Scientist: The target is a PqqD family protein, with this sequence: MAIGEVNQGGCFELLPGVVWQPLDDGVMLLDTAKGQYFELNPSGSRMFELLLRESSVAAVAERLLIEFDTDLAQLRPDLDALIEELEQAALIRPVRPAESRS

The starting minibinder is: SYERKEVLKMVKKLPEVVQELYKKLQPTDAEIRILYNIVKETGSEKHVTYALMILGEYKLPKEEYEKIKKEVEELKNQ

Colleague: Every structure and binding outcome we discuss is computed, not measured.

Scientist: The first mutant carries A30V, R33Q and L55E. In binder helix 3, Ala30 grazes target Thr32, Ala33 and Gly35, and Arg33 rests on that glycine. In helix 4, Leu55 contacts target Leu30. Does this improve or worsen binding?

Colleague: It worsens predicted binding greatly, and no reliable pose emerges. A charge beside the hydrophobic target Leu30 may be costly, but the three mutations aren't separated.

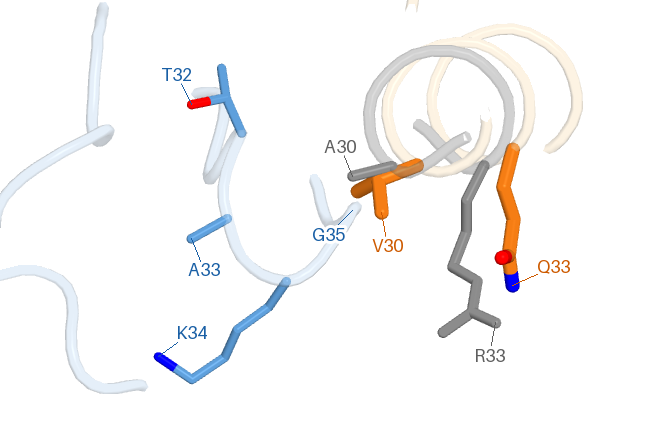
R33Q and A30V, overlaid on the earlier pose, with old side chains gray, new ones orange, and target Thr32, Ala33, Lys34 and Gly35 blue. Throughout, dashed lines are the polar contacts of just the one model drawn; the text goes by what most predictions agree on, which may be fewer bonds.

Scientist: I'm thinking about L55E with E41N instead. Binder Glu41, in helix 3, lies against target Tyr37 and hydrogen-bonds to it. Worth it?

Colleague: Probably not; binding is predicted to fall sharply, again without a dependable pose. Both mutants share L55E, which makes it the suspect, though E41N could contribute.

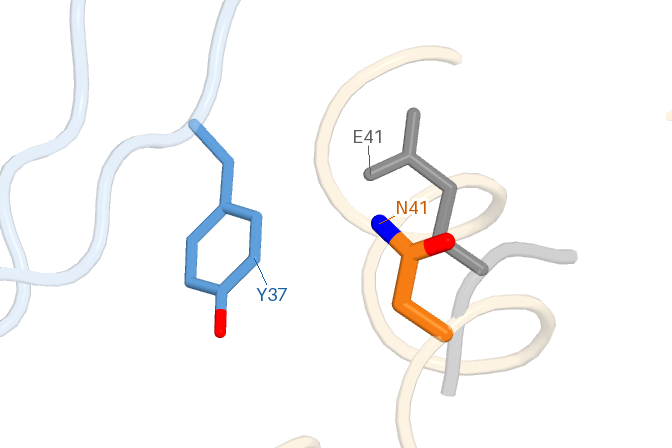
E41N beside target Tyr37.

Scientist: Say whether L55F alone, replacing that same leucine against target Leu30, raises binding.

Colleague: It doesn't; predicted binding is far lower. Phe55 still meets target Leu30, and binder His47 gains target Leu23. But binder Ile38 loses target Met28, binder Ala51 loses target Leu30, and binder Tyr65 loses its hydrogen bond to target Gln21. The ring probably crowds the interface, so shape seems to matter as well as hydrophobicity.

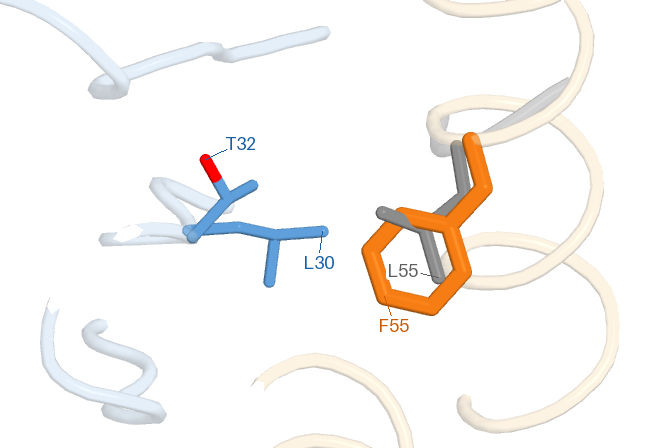
L55F near target Leu30 and Thr32.

Scientist: Binder Tyr58, in helix 4, sits on target Val19, while Tyr65, in helix 5, makes that bond to target Gln21. Do Y58R and Y65S improve or worsen binding?

Colleague: They worsen it severely in the prediction, leaving the binder's placement uncertain. Arginine puts charge by a nonpolar side chain, and serine is probably too short to keep the bond. Either could be responsible.

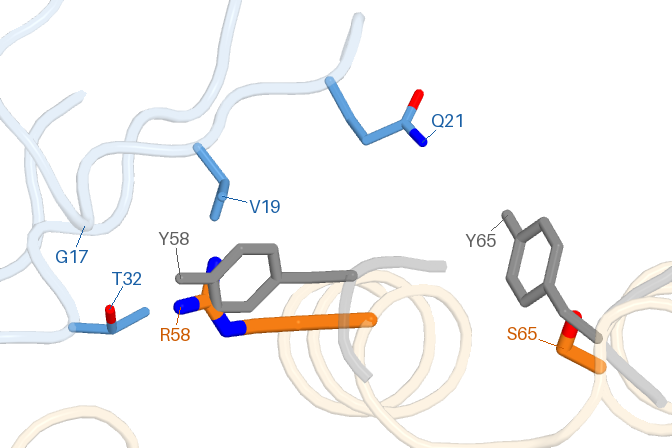
Y58R and Y65S with target Gly17, Val19, Gln21 and Thr32.

Scientist: How about E41D with E57D? Binder Glu41 bonds to target Tyr37, and Glu57, in binder helix 4, hydrogen-bonds to target Gln21. Worth it?

Colleague: Probably, yes. A gain in binding is predicted, making this the best design so far. Both aspartates keep those hydrogen bonds, and Asp41 still leans on the tyrosine. Shorter side chains may give up less freedom on binding, but the contacts don't explain the gain or show which mutation supplies it.

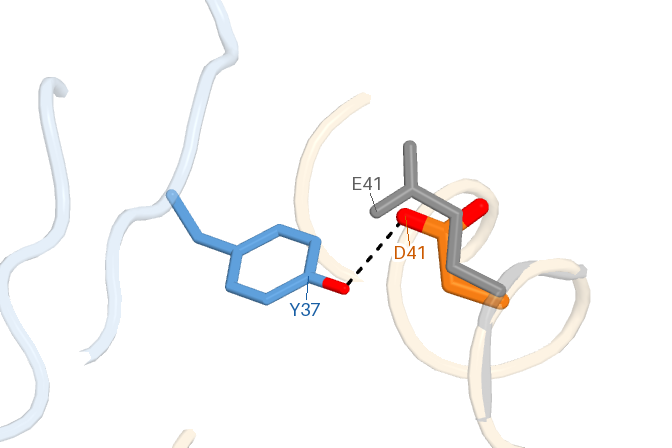
E41D next to target Tyr37.

Scientist: Binder His47, in helix 4, touches target Met28 and hydrogen-bonds to target Glu39. Say whether H47K raises binding.

Colleague: It does in the prediction, and it's carried forward. Lys47 gives up the methionine contact but lies along target Glu39 and forms a salt bridge. Lysine is reliably positive, whereas histidine is mostly neutral, so it likely suits this acidic partner better.

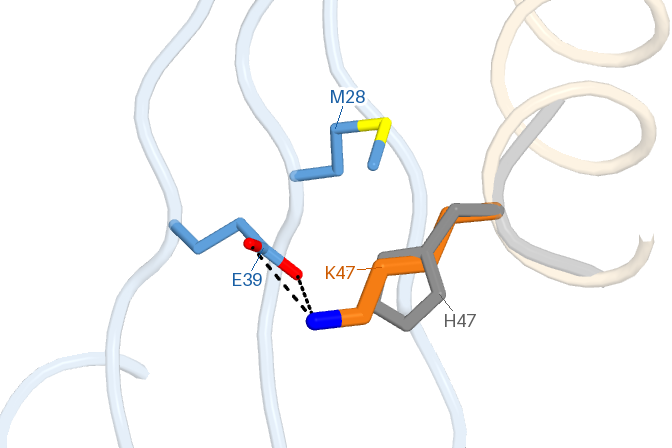
H47K with target Met28 and Glu39.

Scientist: Can you tell me whether D57K improves or worsens binding? Binder Asp57 currently hydrogen-bonds to target Gln21.

Colleague: Neither; it's predicted to be neutral, so Asp57 stays. Lys57 only brushes the glutamine, while binder Tyr50 picks up target Met28. Either the bond is worth little or the new contact offsets its loss.

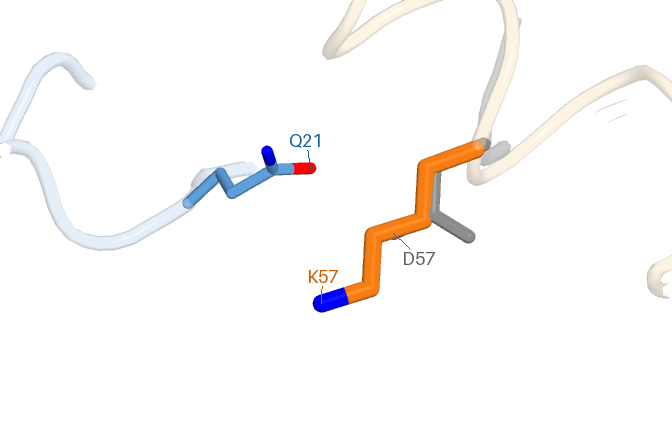
D57K beside target Gln21.

Scientist: Consider Y50R, M53Y and I54Q in binder helix 4. Tyr50 contacts target Leu23 and hydrogen-bonds to target Asp24, and Met53 skims target Gln21. Ile54 nestles among target Val19, Trp20, Gln21, Met28 and Leu30. Worth it?

Colleague: Probably not; a large drop in binding is predicted. The binder adopts another pose, and none of the new residues holds a lasting contact. Putting polar glutamine on those largely hydrophobic strands is a plausible cause, though it isn't isolated.

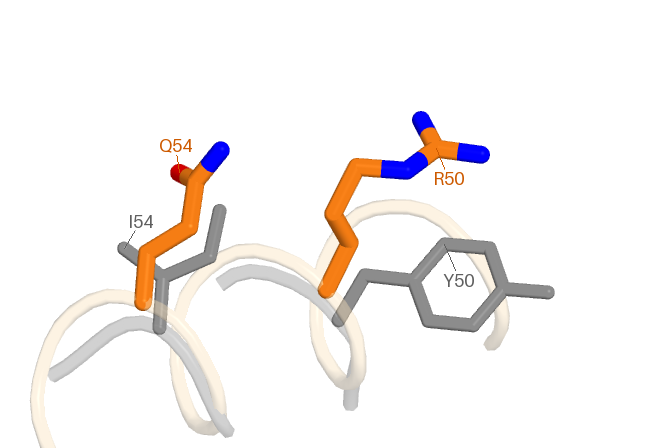
I54Q and Y50R, with the old binder overlaid on the new pose.

Scientist: Say whether A30Y with R33Y raises binding. Binder Ala30 hardly reaches the target loop around Thr32 and Ala33, and binder Arg33 rests on target Gly35.

Colleague: It doesn't; it lowers predicted binding. Tyr30 meets target Ala33, Lys34 and Gly35, Tyr33 keeps the glycine contact, and binder Asp57 settles against target Gln21. However, target Asp24 loses its salt bridge with binder Lys46 and its hydrogen bond with binder Tyr50. The rings may tilt the binder, trading polar bonds for less useful contacts.

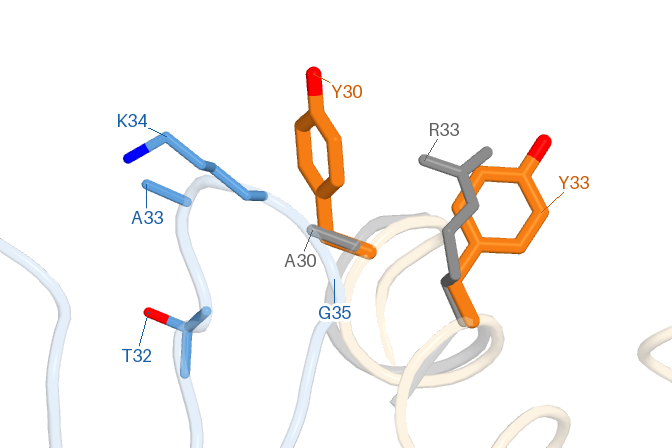
A30Y and R33Y near target Thr32, Ala33, Lys34 and Gly35.

Scientist: Do E20N and D57E improve or worsen binding? Glu20, in binder helix 2, has no stable contact, and binder Asp57 bonds to target Gln21.

Colleague: Neither; computed binding is about level, so neither is kept. Asn20 also lacks a partner, and Glu57 makes the same bond. Either acid seems to serve there, which hints that E41D supplies the earlier gain.

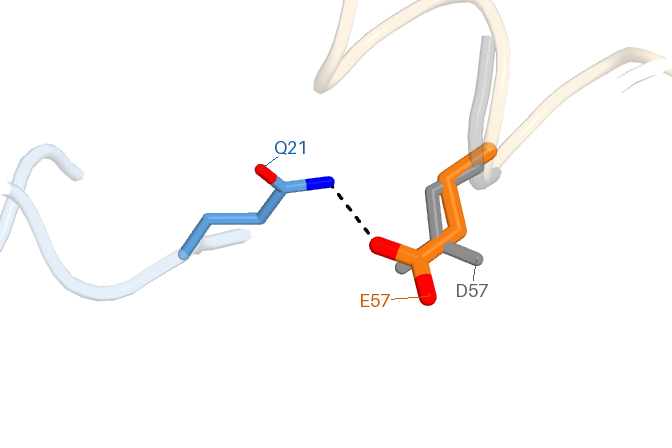
D57E next to target Gln21.

Scientist: I'm thinking about T42D. Thr42, in binder helix 3, only just reaches target Tyr37. Worth it?

Colleague: Probably not; binding is predicted to fall steeply. The pose shifts, and Asp42 finds no steady partner. So faint an original contact doesn't explain the loss. Perhaps another charge beside binder Asp41 is unfavorable, or the threonine supports the binder's own packing.

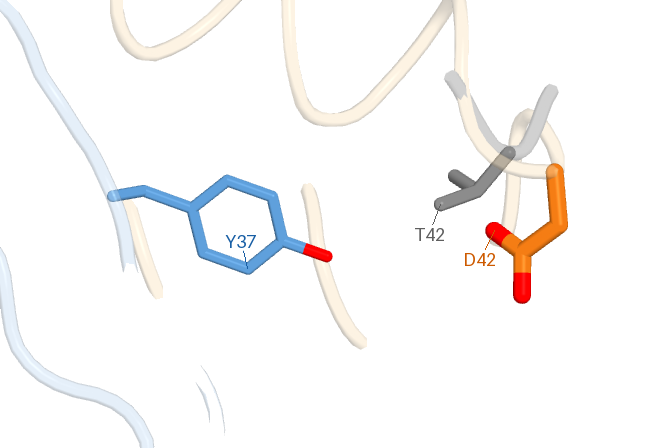
T42D near target Tyr37.

Scientist: Say whether K5E, Y50N and D57E together raise binding. Lys5, in binder helix 1, has no regular target contact. Binder Tyr50 engages target Leu23 and Asp24, and binder Asp57 bonds to target Gln21.

Colleague: They do, by the prediction, and this becomes the best design so far. Asn50 keeps target Leu23 but drops the bond to Asp24. Target Gln21 bonds to binder Glu57 and gains a backbone hydrogen bond with binder Met53. Since D57E looks neutral in the earlier mutant, the smaller Asn50 may be letting helix 4 settle closer. Binder Glu5 has no steady contact, but an effect of its charge can't be excluded.

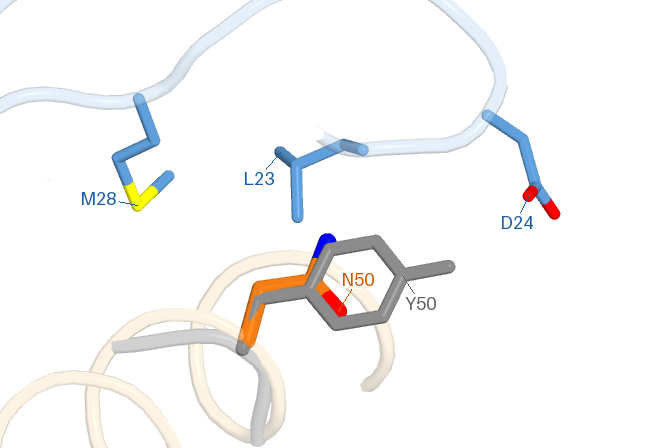
Y50N with target Leu23, Asp24 and Met28.

Scientist: Do E31K, I34S and K47E improve or worsen binding? In binder helix 3, Glu31 grazes target Thr32, and Ile34 fits against target Leu30, Thr32, Gly35 and Gln36. Binder Lys47 pairs with target Glu39.

Colleague: They worsen predicted binding drastically, and no convincing pose remains. Serine removes hydrophobic bulk, and binder Glu47 would face a like charge. Both are plausible causes, but no single mutation can be blamed.

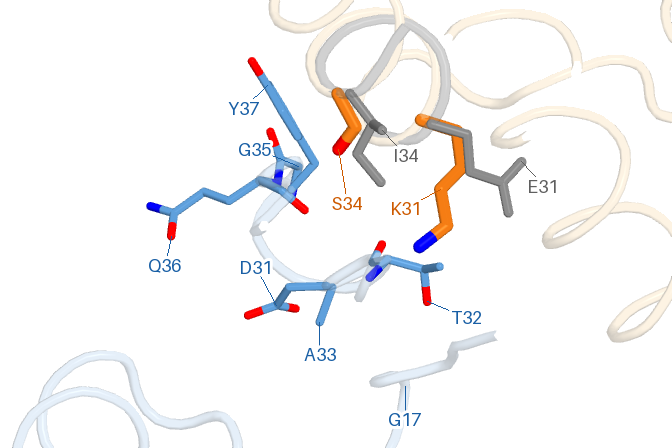
I34S and E31K, overlaid on the earlier pose, with target Gly17, Asp31, Thr32, Ala33, Gly35, Gln36 and Tyr37.

Scientist: What about A51I with Y58G? In binder helix 4, Ala51 touches target Leu30 and Tyr58 covers target Val19. Worth it?

Colleague: Probably not; binding is expected to fall. Ile51 reaches target Met28 as well as Leu30, but Gly58 holds nothing. Binder Ile38 loses target Met28, binder Asp41 stops leaning on target Tyr37, and the backbone bond of binder Met53 goes. Crowding at one position and a missing ring at the other may both count.

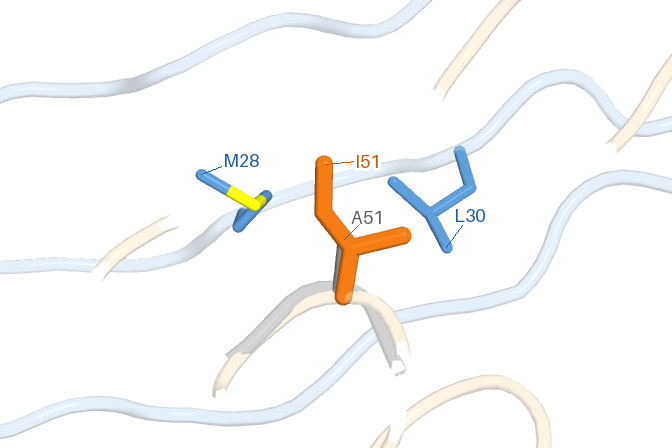
A51I beside target Met28 and Leu30.

Scientist: Say whether A30R raises binding. Binder Ala30 still only skims target Thr32, Ala33 and Gly35.

Colleague: It doesn't; modelled binding is flat, so alanine stays. Arg30 lies against target Ala33 and hydrogen-bonds to its backbone. At this edge, the bond may merely repay the cost of ordering a long side chain and displacing water.

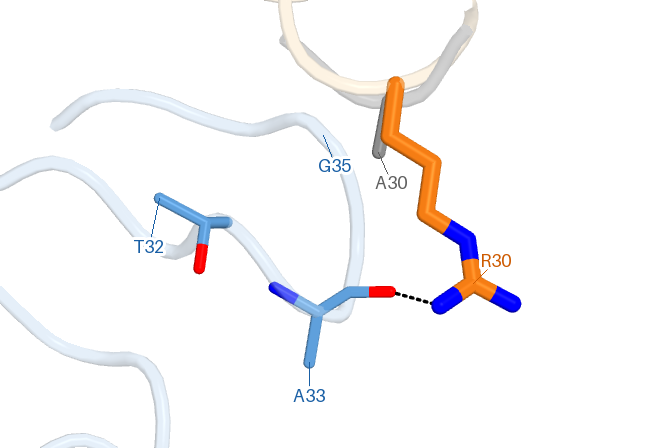
A30R near target Thr32, Ala33 and Gly35.

Scientist: Do A51L and Y65H improve or worsen binding? Binder Ala51 contacts target Leu30, and binder Tyr65 bonds to target Gln21.

Colleague: They worsen predicted binding by a lot. Leu51 keeps its contact and binder Ile34 gains target Tyr37, but His65 has no stable partner. Binder Met53 loses its backbone bond, and binder Ile54 leaves target Val19 and Trp20. As with isoleucine, bulk at position 51 may lift helix 4, though both mutants also remove a tyrosine.

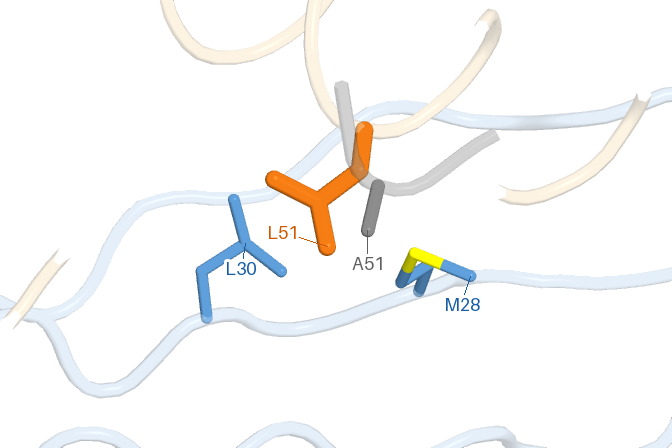
A51L with target Met28 and Leu30.

Scientist: Which design is best overall?

Colleague: The one carrying K5E, E41D, H47K and Y50N, with position 57 back to glutamate. It is predicted to bind far better than the start, with a confidently modelled interface: SYEREEVLKMVKKLPEVVQELYKKLQPTDAEIRILYNIVKDTGSEKKVTNALMILGEYKLPKEEYEKIKKEVEELKNQ

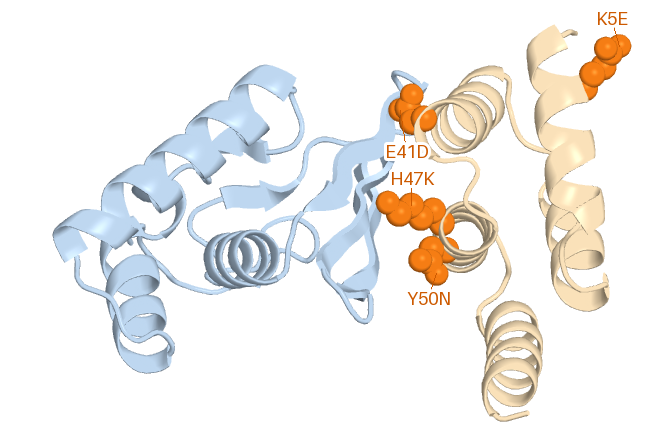
The whole final complex, with the target pale blue, the binder pale orange and side chains that differ from the start as orange spheres.

Scientist: So what does this target want from a binder?

Colleague: The predictions favor a closely fitted hydrophobic patch over target Val19, Met28 and Leu30. The binder supplies it with aliphatic Ile34, Ile38, Ile54 and Leu55, a small Ala51 and an aromatic Tyr58. Around it, they favor lysine at 47 for target Glu39, probably a short acid at 41 for target Tyr37, and hydrogen bonds to target Gln21 through binder Met53 and Tyr65. Asparagine serves at binder position 50, against target Leu23, while 57 tolerates either charge.

They disfavor phenylalanine at binder position 55 and aspartate at 42. Less directly, the combined mutants argue against polar or charged residues in the hydrophobic patch, bulk at 51, an acid at 47, removing the tyrosines at 58 and 65, and paired rings at 30 and 33. Extra contacts with the target loop around Ala33 bring no predicted gain.